The target is a PTS EIIA type-2 domain-containing protein from Novibacillus thermophilus.

Target sequence: MLEDVLAPELIKLDVEVENWQEAVRQAGQLLIDHNHVEPRYVDAMVRMVEENGPYIVIDQGVAMPHARPEDGVKSLGLSLLRLSNPVNFGHDKNDPVKLVICLSSVDAEMHLNALRQLASILSDNENKQILLTGGKEAILEKVQEVSQI

Starting nanobody, numbered sequentially: QVQLVESGGGLVQAGDSLTLSCAASGRTSSLKSMGWFRQHPGKEREFVASILLSDGDTYYADSVKGRFTISRDDVKNMVYLQMNSLKPEDTAVYYCAADLFSSGILFPGNVAYWGQGTQVTVSS

Here is the predicted structure of the unmutated complex.
């Protein structure tokens, strides 16, 4: 279960995009390709930001796009997209964004565990730097290390 | 583990004021934001107000700006929602919510902890 939250196929590093919409769609595509969500979930994530503002930018440089379970979630999933050039979502404090971490959830307990693990990583500057600059194996190792606590 | 307990709900007349309180207990040092959602009958929970615990910045839904004020007491681990000029449209179950991130406004998918809810009823 924990090893299904983030797998190498769910990580794409040093991607160039033109805007935040493209970043969200690419990060969401990883969830589609791994059978965590239907394609309409990605459309819903973009609409949520357009309609409700950029409040899914959860930390300096980090966005966590998500939509509702009824918007096509099949299972709990997490993807990580790191941008080569950061983009603005419109958040007055946390832009520009370099990490886009998409979450899909139907299970409240697993969802909460994913939130706690991500929050733990982001609160430690050295661990956050691994996400911002490290390779896939370093990222996966850190996520696994935090998930075992 | 964090527990959130709301209090202060009740029945009031249009134009009245009411203060909701939310007490947080447990591992509260991990919390980054606290706030309030409300749920009208047959509808989804909607954001009302939030406060970023690091600097005290506040955020409000457009429908409550100028009427509602969120505040906190860090010593008591309390968050308050002062609701002034209440309207029948404010009738809802109000939920305290907390998350572990620095987004400011709370999104339901970011919320780590929910309270049990308190009913606010505004009669015309």
């Amino acid at each position: 279960m924990l090893e299904d939250v983030l797998a190498p196929e769910l990580i794409k590093l040093d991607v160039e995009v033109e805007n935040w919409q493209e970043a969200v769609r690419q990060a969401g595509q990883l969830l589609i390709d791994h059978n965590h969500v239907e394609p309409r979930y990605v459309d819903a994530m973009v609409r949520m930001v357009e309609e409700n503002g950029p409040y899914i930018v959860i930390d300096q440089g980090v966005a966590m796009p998500h939509a509702r379970p009824e918007d096509g979630v099949k299972s709990l999933g997490l993807s990580l997209l790191r941008l080569s050039n950061p983009v603005n979502f419109g958040h007055d404090k946390n832009d520009p964004v370099k990490l886009v971490i998409c979450l899909s959830s139907v299970d409240a307990e697993m969802h909460l565990n994913a939130l706690r693990q991500l929050a733990s990583i982001l609160s430690d500057n050295e661990n956050k730097q691994i996400l911002l600059t490290g390779g896939k194996e370093a990222i996966l190792e850190k996520v696994q290390e935090v998930s075992q606590i | 583990q964090v527990q959130l307990v709301e209090s202060g709900g009740g029945l009031v007349q249009a134009g009245d004021s009411l203060t909701l309180s939310c007490a947080a207990s447990g591992r509260t040092s991990s919390l980054k934001s606290m706030g309030w959602f409300r749920q009208h009958p047959g509808k989804e929970r909607e954001f009302v107000a939030s406060i970023l615990l690091s600097d005290g910045d506040t955020y409000y839904a457009d429908s409550v700006k100028g009427r509602f004020t969120i505040s906190r007491d860090d010593v008591k681990n309390m968050v308050y929602l002062q609701m002034n000029s209440l309207k029948p449209e404010d009738t809802a179950v109000y939920y305290c919510a907390a998350d572990l991130f620095s987004s400011g406004i709370l999104f339901p998918g970011n919320v780590a902890y929910w309270g049990q809810g308190t009913q606010v009823t505004v009669s015309s």

All structures and effects described here come from computer prediction, and real binding may differ.

The mutant D55R/S103D is expected to bind far more weakly than the parent, the starting nanobody. In the parent, D55 of CDR2 forms a salt bridge with target K93, and S103 of CDR3 hydrogen-bonds through its backbone to target H91. Arginine would turn the attraction to K93 into repulsion, while aspartate brings a charge near H91. The mutant has no reliable binding pose, so these explanations are inferences.

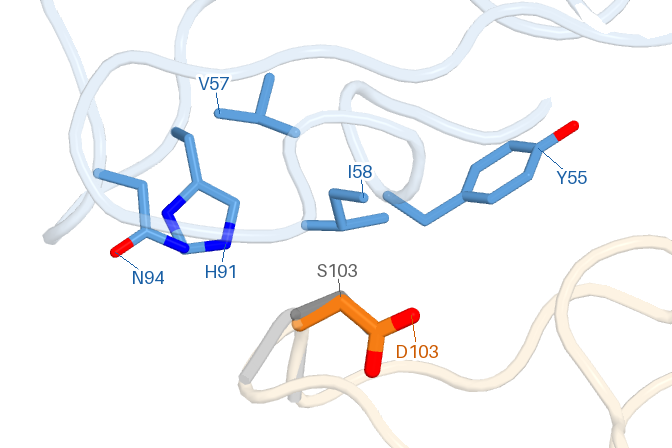
S103D is shown near target Y55, I58 and H91, with the old side chain in gray, the new one in orange and target residues in blue. Only one of the repeated predictions is pictured each time, with dashes for its possible hydrogen bonds; only those that persist from model to model count as bonds in the text.

L100F, S102L and S103A, all in CDR3, are together predicted to be very damaging. The parent's L100 rests against target R116 and A119, where a rigid aromatic ring may not fit. S102 uses its backbone to hydrogen-bond with target I58 and N94, as S103 does with H91. Such bonds can survive a change of side chain only if the loop keeps its shape, and here the model cannot place the binder with confidence.

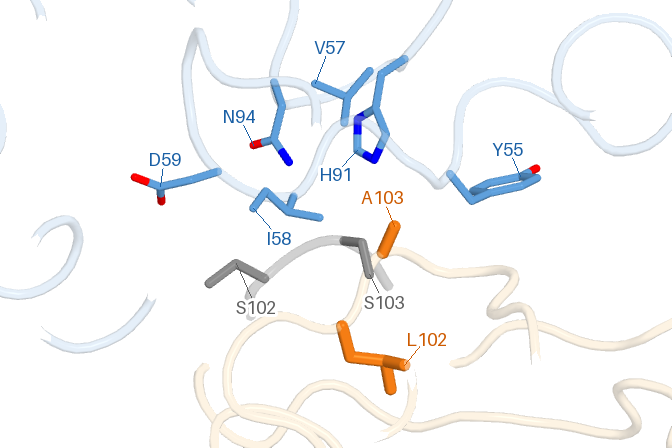
S103A and S102L are shown near target I58, D59, H91 and N94, with the mutant overlaid on the parent's pose.

With L52F in CDR2 and L100I and F101L in CDR3, predicted affinity is much lower. Binder L52 only grazes target K93, but F101 lies against a hydrophobic patch formed by target I58, L115 and A119. Leucine may cover that patch less fully, and isoleucine at 100 moves a branch closer to the backbone. No dependable pose emerges to show which change matters.

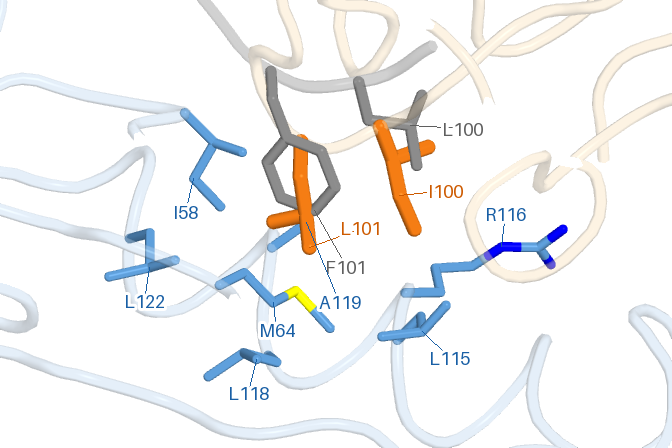
F101L and L100I are shown with target I58, L115, R116 and A119.

The CDR3 mutant F101W/S102R/S103M underperforms severely in silico, and its placement is uncertain. Tryptophan remains aromatic but may be too large for the space beside target I58 and L115. Both neighboring serines also become long residues, so the stretch that hydrogen-bonds to the target must accommodate considerable extra bulk.

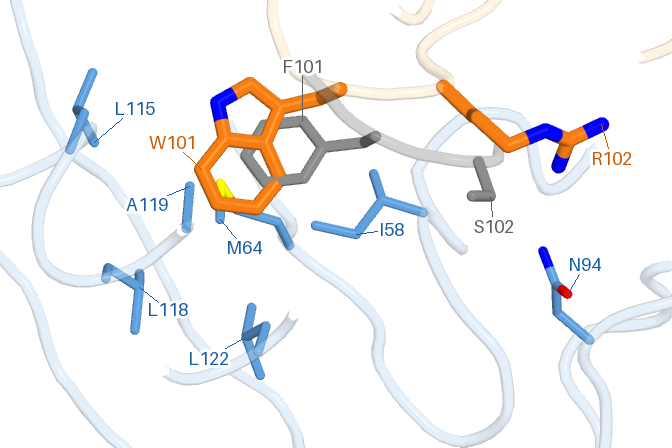
F101W and S102R are shown among target I58, M64, N94 and L115.

Combining F101S, S102H and F107Y is expected to reduce affinity sharply. Serine at 101 gives up the ring that covers the hydrophobic patch, and histidine adds bulk next door. Further along CDR3, the parent's F107 sits against target N52, Y55, I56 and H66, where tyrosine would need room and a partner for its hydroxyl. Without a trustworthy pose, these effects cannot be separated.

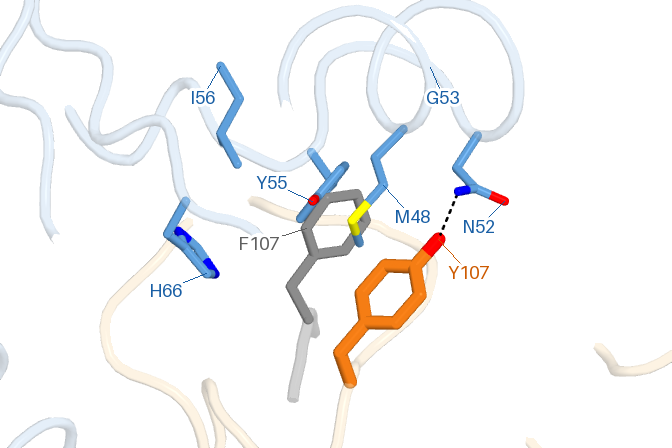
F107Y is shown beside target N52, Y55, I56 and H66.

K32S in CDR1, together with F101I and S103I, gives a much weaker predicted binder with no settled pose. Binder K32 has only a glancing contact with target S123, so the CDR3 mutations are likelier causes. Isoleucine is hydrophobic but lacks phenylalanine's reach and flat face, and at 103 its branched side chain could crowd the approach to target H91.

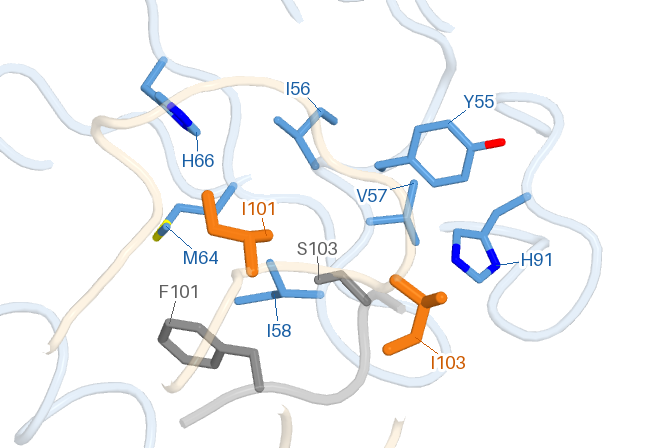
F101I and S103I are shown near target Y55, I58, M64 and H91, with the mutant superimposed on the parent's pose.

The combination L100P/F101I/V111N falls far below the parent in silico and also lacks a credible pose. Proline constrains the backbone and removes the leucine that meets target R116 and A119, while isoleucine again replaces the ring at 101. Asparagine puts a polar group where binder V111 lightly brushes target L115. Together they plausibly weaken CDR3's hold on this helical surface.

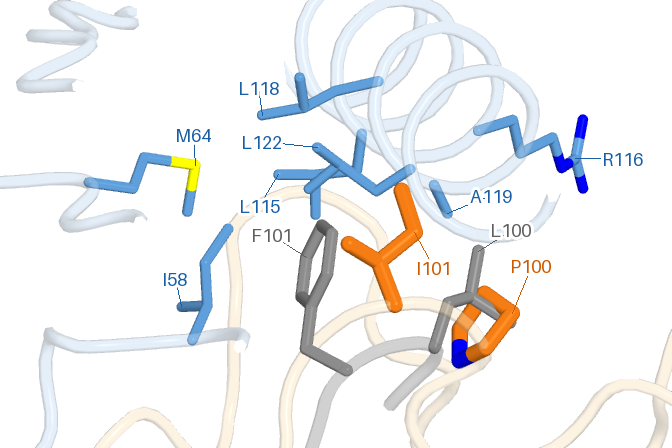
F101I and L100P are shown by target I58, L115, R116 and A119, with the mutant placed on the parent's pose.

For D55N/D57S/F101L, the prediction is a large loss of affinity, again with no clear pose. Both CDR2 aspartates form salt bridges with target K93 in the parent, and neutral replacements can offer only hydrogen bonds. The phenylalanine is lost as well. Its repeated replacement in poor mutants suggests that it matters, although it never changes alone.

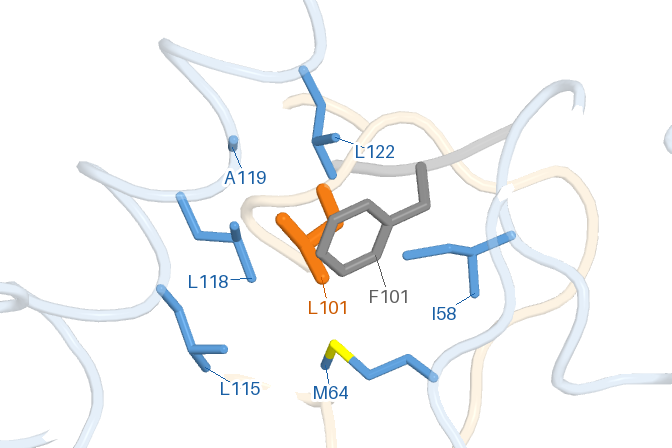
F101L is shown amid target I58, M64, L115 and A119.

K32R, L52I and S102L together are predicted to be strongly damaging. This mutant does have a pose to inspect. Positions 32 and 52 lose their light contacts with target S123 and K93. L102 packs against target I58, and binder F101 gains contact with M64, but the backbone hydrogen bonds from 102 to I58 and N94 disappear. The added hydrophobic contact apparently does not make up for the lost bonds.

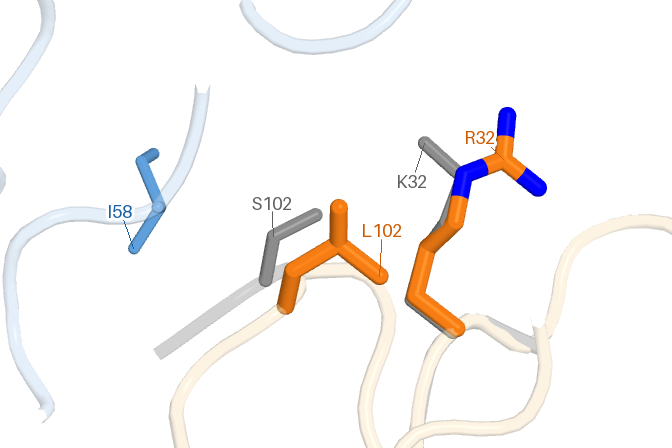
S102L and K32R are shown with target I58, with the parent overlaid on the mutant's pose.

The CDR3 mutant S102R/G109S/A112I outperforms the parent in silico. R102 keeps the backbone bonds to target I58 and N94, while its side chain lies along D59 and forms a salt bridge with it. Its earlier appearance beside F101W and S103M therefore does not mean that arginine is unsuitable here. S109 retains glycine's backbone bond to target H111 and adds a hydrogen bond to H66. I112 reaches target L115 and R116, whereas alanine only skimmed L112. Any of these additions could contribute, and this mutant becomes the parent.

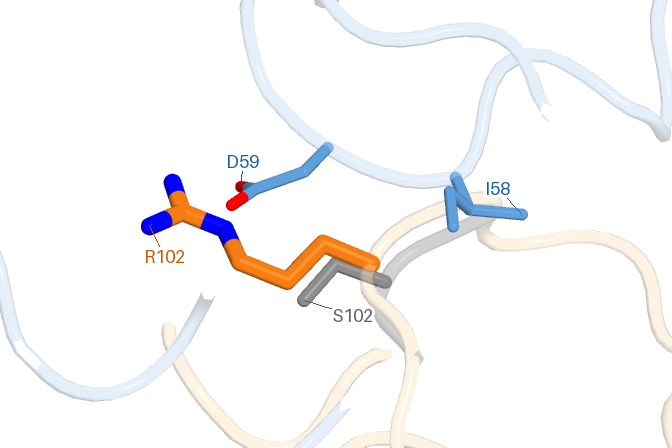
S102R is shown next to target I58 and D59.

Adding S30V in CDR1 and N110L in CDR3 is expected to enhance affinity. Neither residue at 30 makes lasting contact with the target. N110 sits loosely among target Y55, I58, M64, H66 and L115, whereas leucine packs against Y55, I58 and H66. A nonpolar side chain suits these largely hydrophobic surroundings, making N110L the likelier contributor. Both mutations are carried forward.

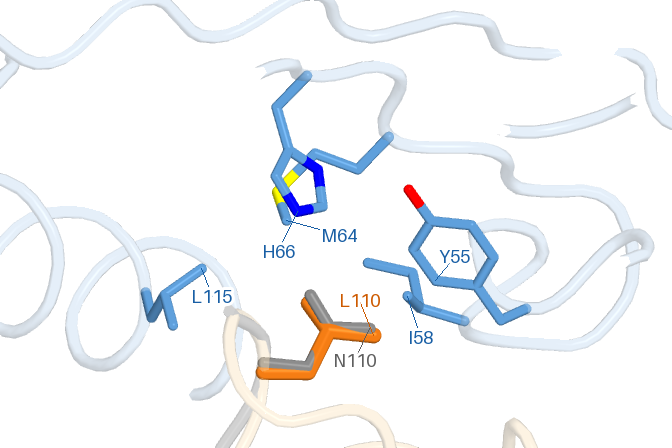
N110L is shown surrounded by target Y55, I58, M64, H66 and L115.

With S109G, L110R and Y113W, predicted affinity drops far below that of the new parent. Glycine keeps the backbone bond to target H111 but loses the bond to H66. R110 hydrogen-bonds to the backbone of target Y55 and packs against I58 and M64, yet placing a charge among these residues is probably costly. At binder position 113, tryptophan makes only marginal contact with target R116, as the parent's tyrosine does.

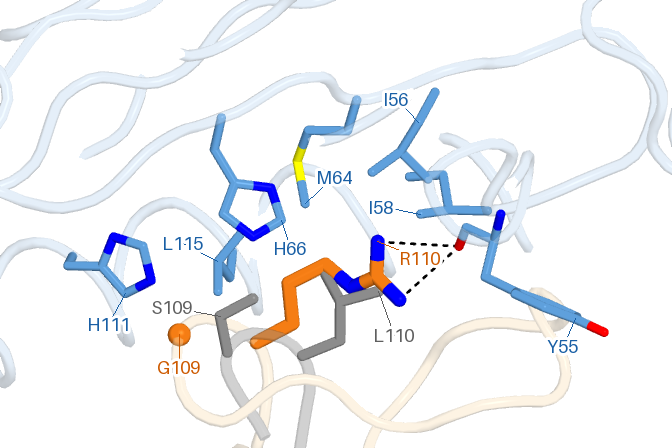
L110R and S109G are shown near target Y55, I58, M64, H66 and H111.

L52R, D99S and I112A together are predicted to be tolerated, with essentially no change in affinity. R52 packs against target K93 as leucine does in the parent, and CDR3 position 99 stays out of steady contact. A112 gives up the packing against target L115 and R116, and binder D57 and R102 lose packing against K93 and D59, respectively. The contacts do not explain why these losses cost so little. The parent is retained.

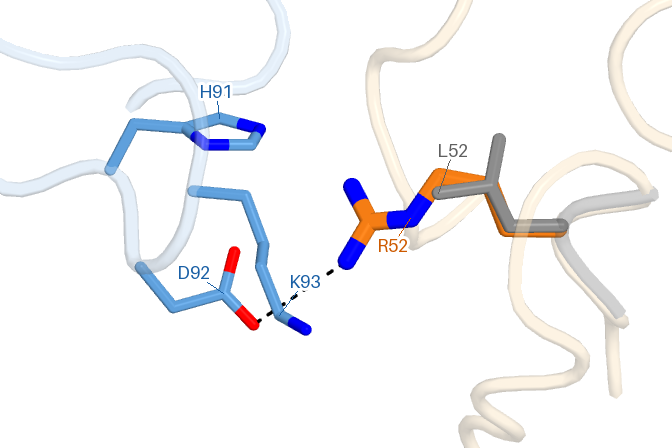
L52R is shown beside target H91, D92 and K93.

The mutant S33D/L52R/D99S is expected to be a stronger binder than the parent. R52 again lies against target K93 and now also hydrogen-bonds to N94. Neither D33 in CDR1 nor S99 has a steady target contact, so any effect from them is probably indirect. Binder I105 gains packing against target P54 and Y55. On the other hand, D57 loses its packing against K93, L110 loses its packing against H66, and R102 comes near the like-charged target K128. This mutant differs from the preceding one both in carrying D33 and in keeping I112, so the gain cannot be assigned to one residue. It becomes the parent.

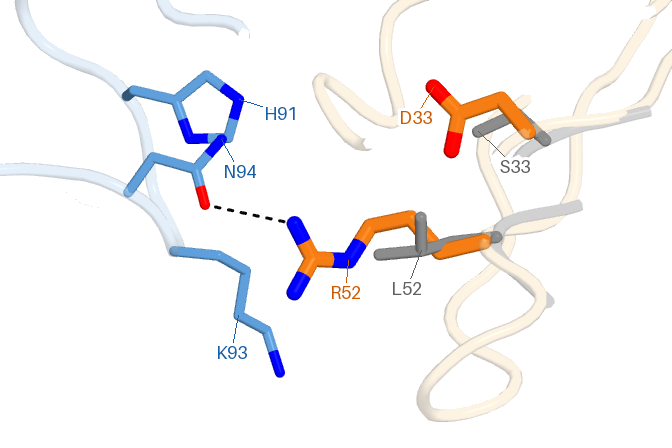
L52R and S33D are shown with target H91, K93 and N94.

R102S, S103G and L110N are jointly expected to reduce affinity greatly. The backbone bonds to target I58, N94 and H91 survive, but much of the side-chain contact does not. S102 cannot form the salt bridge with D59, and G103 lacks the hydroxyl that bonds to the backbone of target Y55 in this parent. N110 bonds to that backbone instead, but gives up leucine's packing against Y55 and I58. Binder R52 also loses its bond to N94, and I105 its packing against P54 and Y55. Backbone bonding alone seems insufficient to sustain the interface.

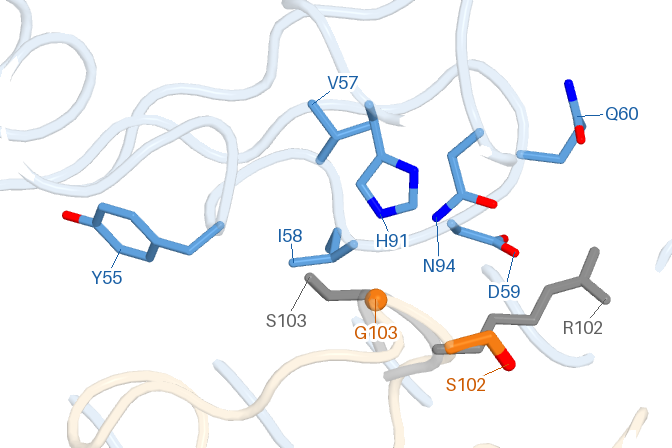
R102S and S103G are shown near target Y55, I58, D59, H91 and N94.

The best design overall carries S30V, S33D, L52R, D99S, S102R, G109S, N110L and A112I. Its predicted affinity is far higher than that of the starting nanobody, and its interface is modelled with confidence.

Final sequence: QVQLVESGGGLVQAGDSLTLSCAASGRTSVLKDMGWFRQHPGKEREFVASIRLSDGDTYYADSVKGRFTISRDDVKNMVYLQMNSLKPEDTAVYYCAASLFRSGILFPSLVIYWGQGTQVTVSS

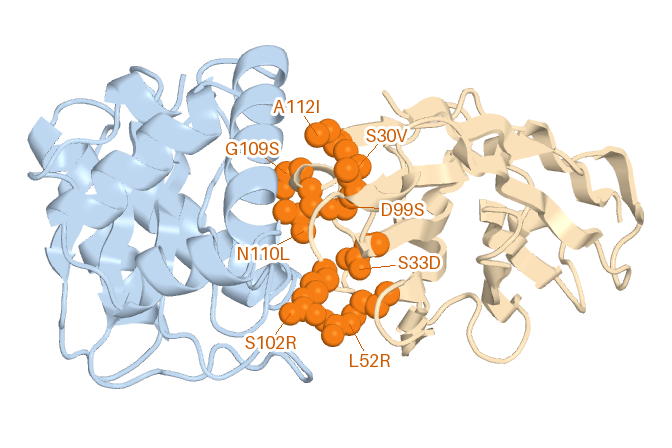
The whole final complex is shown with the target in pale blue, the binder in pale orange and the side chains that differ from the start as orange spheres.

Against this target, the predictions favor a CDR3 that combines hydrophobic packing with backbone hydrogen bonds. Phenylalanine at binder position 101 covers target I58, L115, L118 and A119, beside leucine at 100, which meets R116 and A119. Nonpolar I105, F107 and L110 gather around target Y55, and I112 adds contact with R116, though it appears less essential. Position 102 should keep its backbone bonds to target I58 and N94, preferably with an arginine that reaches D59. Small serines suit 103 and 109, where they hydrogen-bond to the Y55 backbone and to H66 while their own backbones engage H91 and H111. In CDR2, the favored arrangement has an acidic D57 paired with target K93 and an arginine at 52 reaching N94.

Since mutations are always tested in groups, the warnings for single positions are tentative. The predictions argue against replacing L100, F101 or S103, removing the negative charge facing target K93, trading the backbone bonds at 102 for hydrophobic contact, or putting a polar or charged side chain at 110.